# A nanobody on a charged, greasy patch: fifteen-residue loops meet a POTRA domain protein

The chemical problem here is a mixed surface. Our target, a POTRA domain-containing protein from a Marinimicrobia bacterium, offers a cluster of positive side chains right beside a greasy strip, with a few acids scattered between. A binder has to satisfy the charges without giving up the oily contacts. Ours was a nanobody, a single antibody domain that reaches out with three loops, CDR1 to CDR3.

Every structure and every effect described here was computed from modelled interfaces; nothing was measured at the bench.

The target sequence: MKNILARGGIEFIAVLFGISGSLYIDDLQNQNEMKVQISKSMHALIGELSANSQQLSKLEDKLIKDLPELDKLIKKDSIEYWTPVDLDMRIFKAFTNWGRPLNRVVFNSIESSGLIYNINDDSLRNEIINLYENTYSRFDYVVDYELTDIKKLDNTYVKAFILKDDPKSISWIIDWSIKANRDQLKKNQLLMNHFIISRANKRILQKIIPLQKQSTQSLISRIKNHSIFIKDLKVE

The starting nanobody: EVKLVESGGGLVQPGGSLRLSCAASGSDNTILIMGWYRQTPGKQRDLVADITIDGITNYGDSVKGRFTISRDNTKNTVYLQMNSLKPEDTAVYYCYGMDDWYDFYWGQGTQVTVSS

Backbone model:
């Protein structure tokens, strides 16, 4: 007599293990797809961090080069040796913001998609968030402060200089300061106050850049050396 | 490092024409304004013409109607078509540019000589 009930019980248990095995394999595949997606996001983030580091270095180089020239303008040192074009370009630079906001498009994408919360290393996740939401936000605040002060100074520019009735939008750099009266430049204390404020804002930028660069490079290195970063990942 | 390279200068008869070119290379930044200044010995540089990235032009009074500035943004190149040239147009012509970081750049200059 065949043991049909015992065979049926064994086959039922085998089906249950087969189903459980299939669900386990599907879970492993989903985890692997998430790991790949996180690593693709980390490759993109390193690209953004590298661009930010380059932008910070470019600003640092500009500050090293141009802050001394702004100081000469404020002290009226060497003014008589500058051509009218050189003087106009230096005055224009004194009325411009040199700071630029750091890029965060990739970070914003990773955050808004929720992918950042799937990073299972709390220390790394918090370091990424802290760089963008704290360290970079402090830099961007100083950049915005410089821009806001420059916008307030625009009225002083119009009042301090003789402007031609020309299409200002075409070559406004040259027109705004072109026929700058050297006597106005030497005697106008309101203009000098604005140059001093511009220099102060730019000095603040110069002081904070090294920490921004160091923090950015540190995070790049941390990501590249982390197990979530798949070095051989094909990016399509 | 941004580099501006001029070409197209030379010797030409009065009433003749020349076309200057200036190509910008080595810049990661957007070049907002490109243009030309000229200088005769013992004198200051004078604006000849410039053009914004949006195509807005400006000309010096002495060249209006005779010179035309144009720009190819895909090549970062500015052109100056100089027609009806006069002996007074004899000068060294300097390309210049300003980027979106408000840095200014100069070319080495190209000689234009208008002489019979």
């Amino acid at each position: 007599m065949k043991n049909i009930l015992a065979r049926g019980g064994i086959e039922f248990i085998a089906v249950l293990f087969g189903i459980s095995g299939s669900l386990y394999i599907d879970d492993l595949q989903n985890q692997n797809e998430m790991k790949v997606q996180i690593s693709k996001s980390m490759h993109a983030l390193i690209g953004e961090l590298s661009a930010n580091s380059q932008q910070l270095s470019k600003l640092e180089d500009k500050l090293i080069k141009d802050l001394p020239e702004l100081d000469k303008l404020i002290k009226k040192d060497s003014i008589e040796y500058w051509t009218p074009v050189d003087l106009d370009m230096r005055i224009f630079k004194a009325f411009t913001n040199w700071g630029r906001p750091l890029n965060r498009v990739v970070f914003n994408s990773i955050e808004s998609s929720g992918l950042i919360y799937n990073i299972n290393d709390d220390s790394l996740r918090n370091e990424i968030i802290n760089l963008y939401e704290n360290t970079y936000s402090r830099f961007d605040y100083v950049v915005d402060y410089e821009l806001t002060d420059i916008k307030k100074l625009d009225n002083t520019y119009v009042k301090a200089f003789i402007l031609k009735d020309d299409p200002k939008s075409i070559s406004w750099i040259i027109d705004w300061s072109i026929k700058a009266n050297r006597d106005q430049l030497k005697k106008n204390q309101l203009l000098m106050n604005h140059f001093i404020i511009s220099r102060a804002n730019k000095r603040i930028l110069q002081k904070i850049i090294p920490l921004q660069k160091q923090s950015t490079q540190s995070l790049i290195s941390r990501i590249k050396n982390h197990s979530i970063f798949i070095k051989d990942l094909k990016v399509e | 490092e941004v580099k501006l390279v001029e070409s197209g200068g030379g010797l030409v008869q009065p009433g003749g024409s020349l076309r200057l070119s200036c190509a910008a290379s080595g810049s990661d930044n957007t070049i907002l304004i490109m243009g030309w200044y000229r200088q005769t010995p013992g004198k200051q540089r004078d604006l000849v013409a410039d053009i914004t990235i949006d195509g807005i032009t400006n000309y010096g009074d002495s060249v209006k109607g005779r010179f035309t500035i144009s720009r190819d943004n895909t090549k970062n190149t500015v052109y100056l078509q100089m027609n009806s040239l006069k002996p007074e147009d004899t000068a060294v012509y300097y390309c210049y540019g300003m980027d979106d970081w408000y840095d200014f750049y100069w070319g080495q200059g190209t000689q234009v000589t208008v002489s019979s």

Residues are counted straight along each chain, not by an antibody numbering scheme. On the target, K58, K62, K65 and R100 supply positive charge, while V85, M89, F92 and I173 supply grease. In the starting model, the binder's CDR3 did most of the work: D103 paired with K62 and K65, F104 sat on M89, F92, K93 and I173, and W101 covered Q55, L59 and R100. CDR1 and CDR2 added lighter contacts around K58, I170, S171 and I173.

## 1. T52M/D103G/F104Q

With T52M/D103G/F104Q, binding was predicted to come out far weaker than for the parent sequence, which therefore stayed unchanged. T52, in CDR2, had only grazed the target's I170. The CDR3 pair had more to lose: D103 held salt bridges to K62 and K65, and F104 covered the greasy strip. The model found no reliable placement for the variant, so its new contacts can't be read. A likely factor is that glycine has no charge to offer the lysines, though three swaps came together and none can be blamed alone.

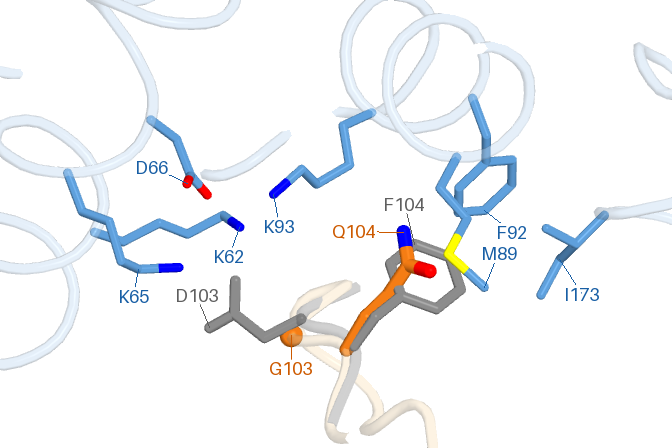
Gray marks the old side chains, orange the new and blue the target: D103G and F104Q, laid onto the earlier pose, near K62, K65, D66, M89, F92, K93 and I173. In every panel, a dashed line is a polar contact in that particular model; a bond that most other predictions lack is treated as absent in the text.

## 2. N58D

The interaction made by the N58D variant was predicted to lose a great deal of strength against the parent sequence, and the swap was dropped. N58 sits in CDR2, where it rested against the target's S171. With aspartate there, the model no longer settled on a trustworthy arrangement. This was a single swap, so the predicted loss belongs to it. Perhaps the new charge had no partner to repay it, but the contacts don't prove that.

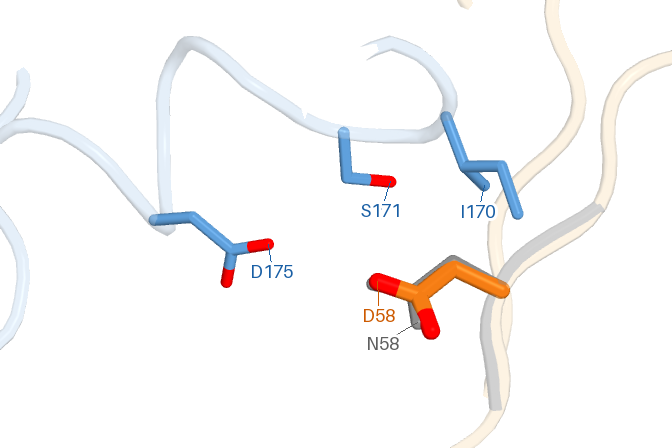
N58D, laid onto the earlier pose, with target residues I170, S171 and D175.

## 3. I33L/I56L/D103R

There was reason to expect that I33L/I56L/D103R would make binding to the target much weaker, so the parent sequence stood. In CDR1, I33 had packed on I173; in CDR2, I56 had packed on I170. Leucine is a close relative of isoleucine in both places. D103R was the drastic swap, reversing the charge that faced K62 and K65. Repulsion between arginine and those lysines is the plausible reason, although the pose was too uncertain to show it and the swaps weren't separated.

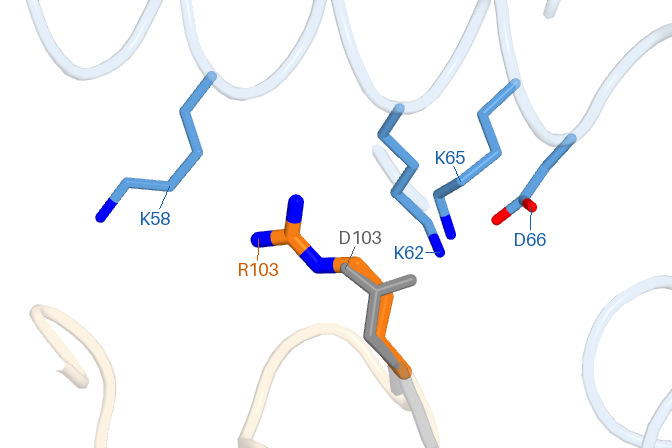
D103R, laid onto the earlier pose, with target residues K58, K62, K65 and D66.

## 4. N29D/I33L/D103E

Consider N29D/I33L/D103E. Relative to the parent sequence, the predicted affinity of this binder for the target was raised, and all three swaps were carried forward. In CDR1, N29's hydrogen bond to K58 became a salt bridge from D29. E103 kept the pairings with K62 and K65, along with the awkward nearness of D66, a like charge. Not everything improved: L33 now only brushed I170, S171 and I173, and F104 lost I173 as the whole pose shifted. The added charge pairing at K58 may have helped, but the three swaps share the credit.

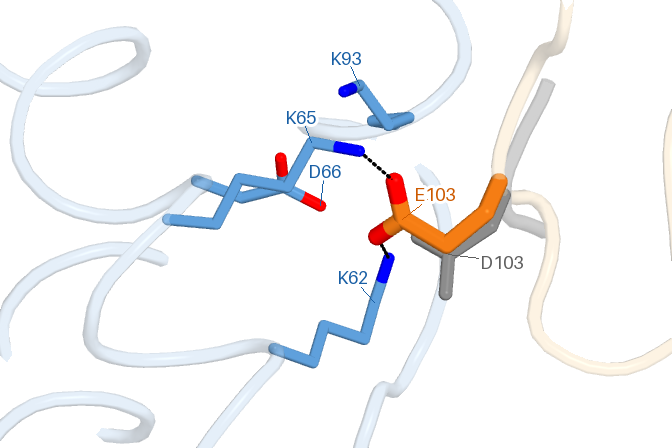
D103E, with target residues K62, K65, D66 and K93.

## 5. L33R/D54N/I56P/Y102R

Bearing the L33R/D54N/I56P/Y102R substitutions, the binder was predicted to bind the target more strongly, and the four joined the parent sequence. The pose moved again, and CDR1 and CDR2 found more to hold. The side chain of R33 hydrogen-bonded to the backbone of I174 and W176 and packed on I178. N54, where D54 had made no steady contact, reached I170 and hydrogen-bonded to D175. P56 settled against D166, K168, S169 and D175. In CDR3, R102 kept T96 but gave up Y102's contact with F92. Unchanged residues gained too: L32 met I174, T52 hydrogen-bonded to D175, and the backbone of T57 bonded to K164. One reasonable inference is that neutral asparagine suits a place beside D175 better than another acid would.

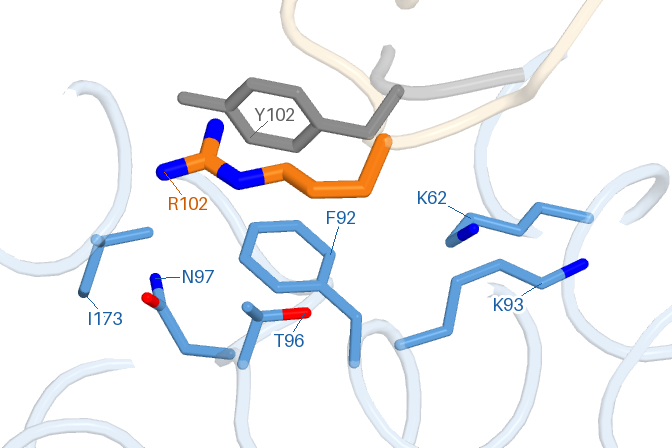
Y102R, with target residues K62, F92, K93, T96, N97 and I173.

## 6. T52I/N54L/D100S

Following T52I/N54L/D100S, the binder–target complex was predicted to show badly impaired binding, and the parent sequence was kept. All three positions had held polar partners. T52 and N54, both in CDR2, each hydrogen-bonded to D175, and D100 in CDR3 formed a salt bridge with R100. The new contacts couldn't be resolved with confidence. Isoleucine and leucine have no side-chain group to hydrogen-bond with D175, which probably contributed, but the share of each swap is unknown.

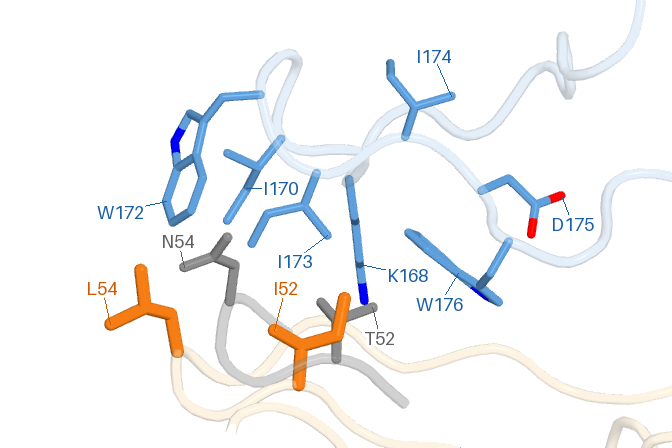
T52I and N54L, with target residues K168, I170, W172, I173, I174, D175 and W176.

## 7. L32N/G55L/P56A/T57W

With L32N/G55L/P56A/T57W, binding was predicted to come out weaker than for the parent sequence, and none of the swaps was kept. N32 still touched I174, as L32 had in CDR1. The other three lie in CDR2. L55 lost G55's faint touch on K168, and A56 held S169 and D175 but let go of D166 and K168. W57 lost the backbone hydrogen bonds to K164 and D166, leaving only a slight brush with D166. Elsewhere, N54 came off I170 and R102 came off T96. Alanine's smaller surface may explain the thinner contact at 56, but not the whole result.

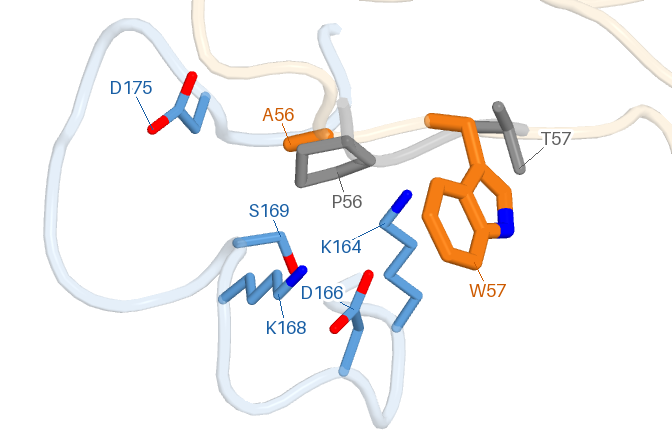
P56A and T57W, with target residues K164, D166, K168, S169 and D175.

## 8. N58K

The interaction made by the N58K variant was predicted to lose much of its strength against the parent sequence, so N58 remained. In the shifted pose, this CDR2 asparagine only skimmed K164 and S177, and the lysine version gave no dependable pose. Having seen aspartate fare badly here too, we might infer that a full charge of either sign is poorly accommodated. Such light contacts don't explain so large a drop.

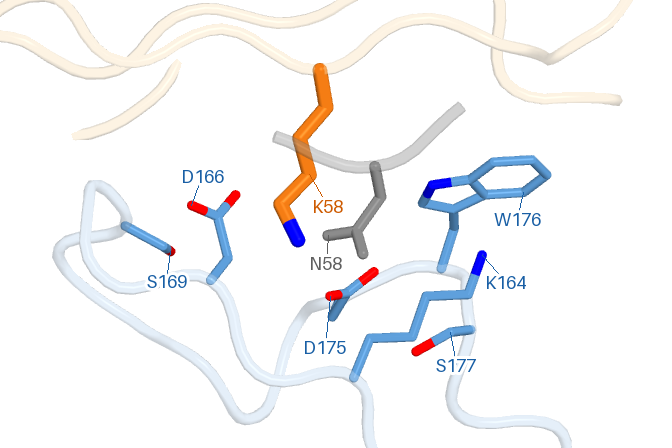
N58K, with target residues K164, D166, S169, D175, W176 and S177.

## 9. T52Q/I53G/N58I/R102T

There was reason to expect that T52Q/I53G/N58I/R102T would make binding to the target much weaker, and the parent sequence carried on. Three swaps fell in CDR2: T52 had been bonded to D175, I53 had no steady contact, and N58 had only a light one. In CDR3, R102 had packed on T96. The variant's contacts were too uncertain to interpret. Threonine is much shorter than arginine, so lost reach at 102 is one possible cause among four swaps.

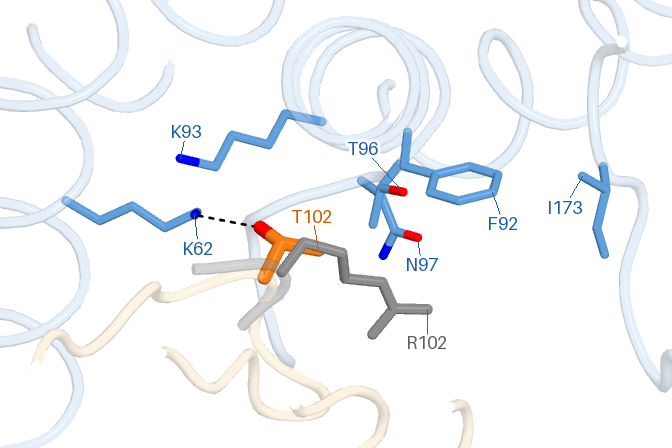
R102T, with target residues K62, F92, K93, T96, N97 and I173.

## 10. M98F

Consider M98F. Relative to the parent sequence, the predicted affinity of this binder for the target was raised, and F98 was carried forward. In CDR3, M98 had packed on the target's F92, and F98 did the same. The visible gains came next door: R102's backbone hydrogen-bonded to K62, while its side chain bonded to both the backbone and the side chain of N97. An aromatic ring is a natural companion for F92, which may have steadied this part of the loop. As a lone swap, M98F earns the predicted gain outright.

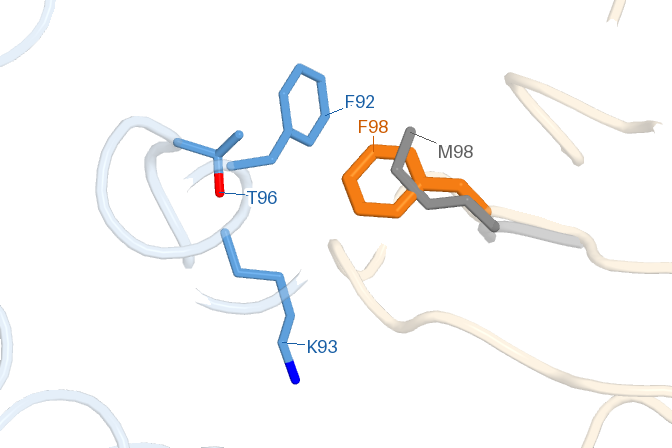
M98F, with target residues F92, K93 and T96.

## 11. R33L/N54D/P56I/E103D

Bearing the R33L/N54D/P56I/E103D substitutions, the binder was predicted to bind the target far less strongly, and the parent sequence held. Each swap restored a residue the chain had carried earlier, but now in a different pose. There, R33 bonded to the backbone of I174 and W176, N54 to D175, and E103 to K62, K65 and K93, while P56 packed along D166 to D175. No credible pose emerged for the variant. Leucine's side chain can't replace R33's hydrogen bonds, a likely part of the loss, though the four swaps can't be untangled.

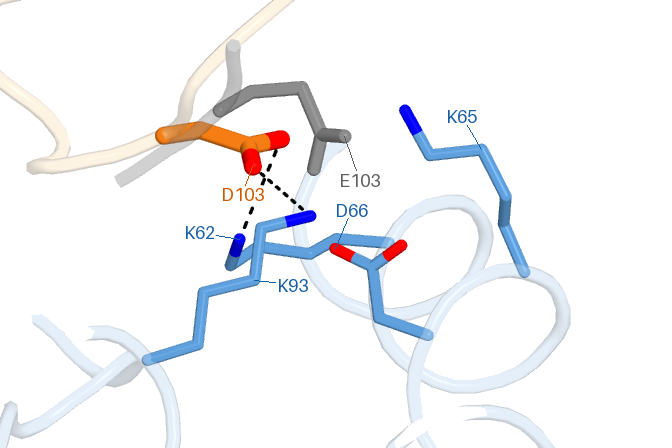
E103D, with target residues K62, K65, D66 and K93.

## 12. D99T

Following D99T, the binder–target complex was predicted to show impaired binding, and D99 was retained. This CDR3 residue had no steady contact with the target before or after the swap. The changes appeared in CDR1: L32 left I174, and R33 lost both its bond to the backbone of W176 and its packing on I178. The effect therefore looks indirect, and the contacts don't say how it travelled.

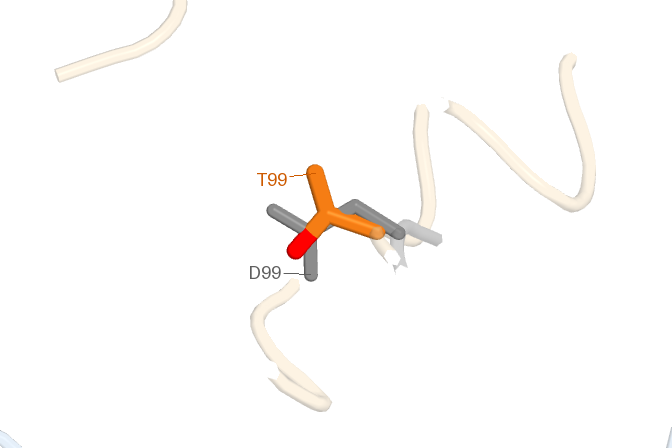
D99T, with no target residue close enough to be drawn.

## 13. N54L/E103N/F104E

With N54L/E103N/F104E, binding was predicted to come out far weaker than for the parent sequence, which stayed in place. N54 had bonded to D175 from CDR2. In CDR3, E103 had paired with K62, K65 and K93, and F104 had covered M89, F92, K93 and I178. The variant's placement was unreliable. Neutral asparagine can't form salt bridges with the lysines, which plausibly mattered, but the three swaps arrived together.

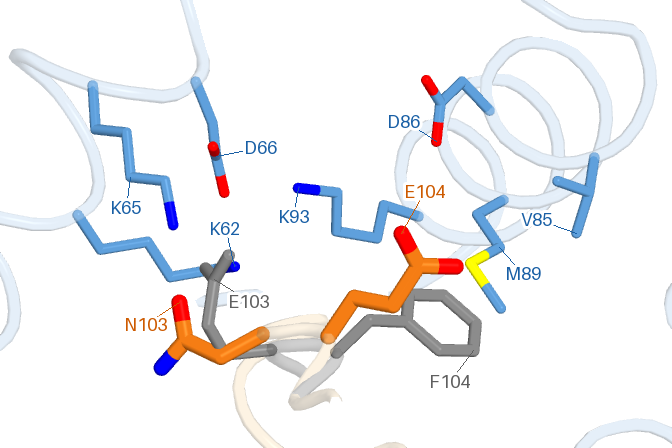
E103N and F104E, laid onto the earlier pose, with target residues K62, K65, D66, V85, D86, M89 and K93.

## 14. T52I/G55V/R102W/F104Y

The interaction made by the T52I/G55V/R102W/F104Y variant was predicted to lose much strength against the parent sequence, so all four swaps were set aside. In CDR2, T52 had bonded to D175 and G55 had lightly touched K168. In CDR3, R102 had held N97 and F104 had covered the greasy strip. The new contacts couldn't be trusted. Isoleucine again lacked a side-chain hydrogen bond for D175, a possible contributor. F104Y was a milder change, but its own effect is hidden.

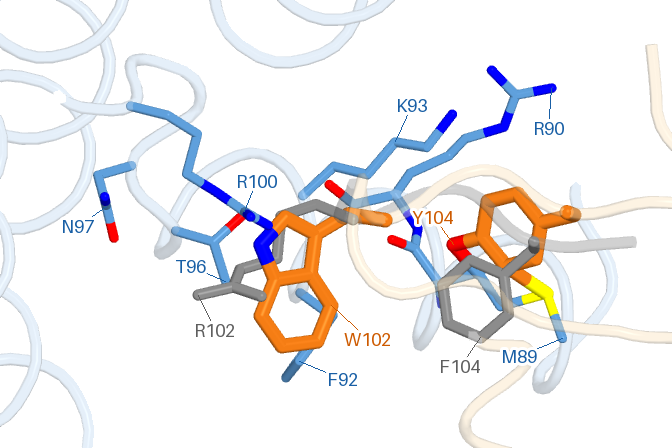
R102W and F104Y, with target residues M89, R90, F92, K93, T96, N97 and R100.

## 15. R33N

There was reason to expect that R33N would make binding to the target much weaker, and R33 was kept. Its side chain had bonded to the backbone of I174 and W176 and packed on I178; N33 merely brushed W176. L32 lost I174, and N54 lost D175. A new hydrogen bond from D100's backbone to R100 didn't make up for this. Asparagine is polar but shorter, so insufficient reach is the likely reason, and here the swap stood alone.

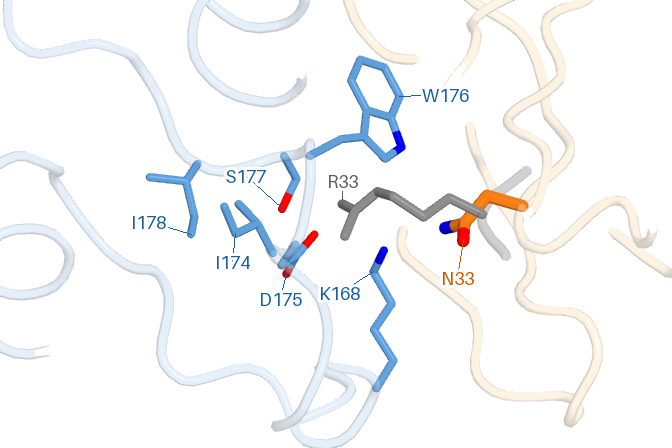
R33N, with target residues K168, I174, D175, W176, S177 and I178.

## What this target wants from a binder

The best design overall was the one from trial 10, predicted to bind far better than the start. It carries N29D, I33R, D54N, I56P, M98F, Y102R and D103E.

The final nanobody: EVKLVESGGGLVQPGGSLRLSCAASGSDDTILRMGWYRQTPGKQRDLVADITINGPTNYGDSVKGRFTISRDNTKNTVYLQMNSLKPEDTAVYYCYGFDDWREFYWGQGTQVTVSS

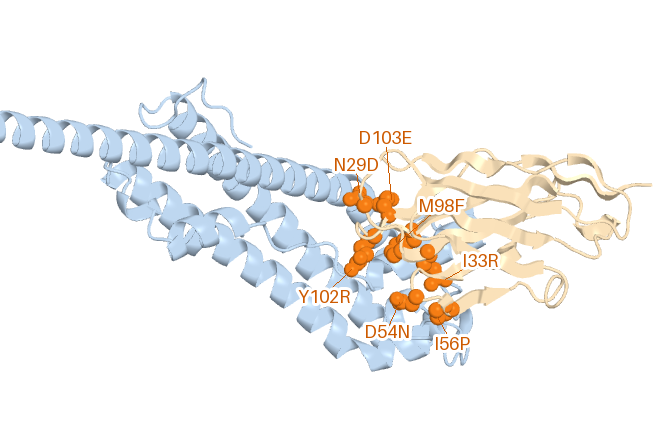
The whole final complex, with the target pale blue, the binder pale orange, and the side chains that differ from the start as orange spheres.

The predictions favor an acid at binder position 103, facing the target's K62, K65 and K93. Glycine, arginine and asparagine all went with large predicted losses, though always in company, and the choice between glutamate and aspartate was never isolated. Next to it, F104 and F98 serve the greasy strip around M89 and F92. The case for phenylalanine at 98 is clean; at 104, glutamine, glutamate and tyrosine failed only within groups. W101, never varied, spans Q55, K58, L59 and R100.

At 33, the predictions favor a long side chain that can hydrogen-bond, and the loss with asparagine was isolated. Near D175, they favor small, neutral, polar residues, T52 and N54, over greasy ones or another acid, though only grouped swaps tested this. R102 looks useful beside N97, P56 against D166 to D175, and D29 and D100 opposite K58 and R100, all with the same reservation.

What to avoid is clearest at 58, where either charge alone was predicted to be costly. D99 teaches a last lesson: a residue that touches nothing on the target may still matter to those that do.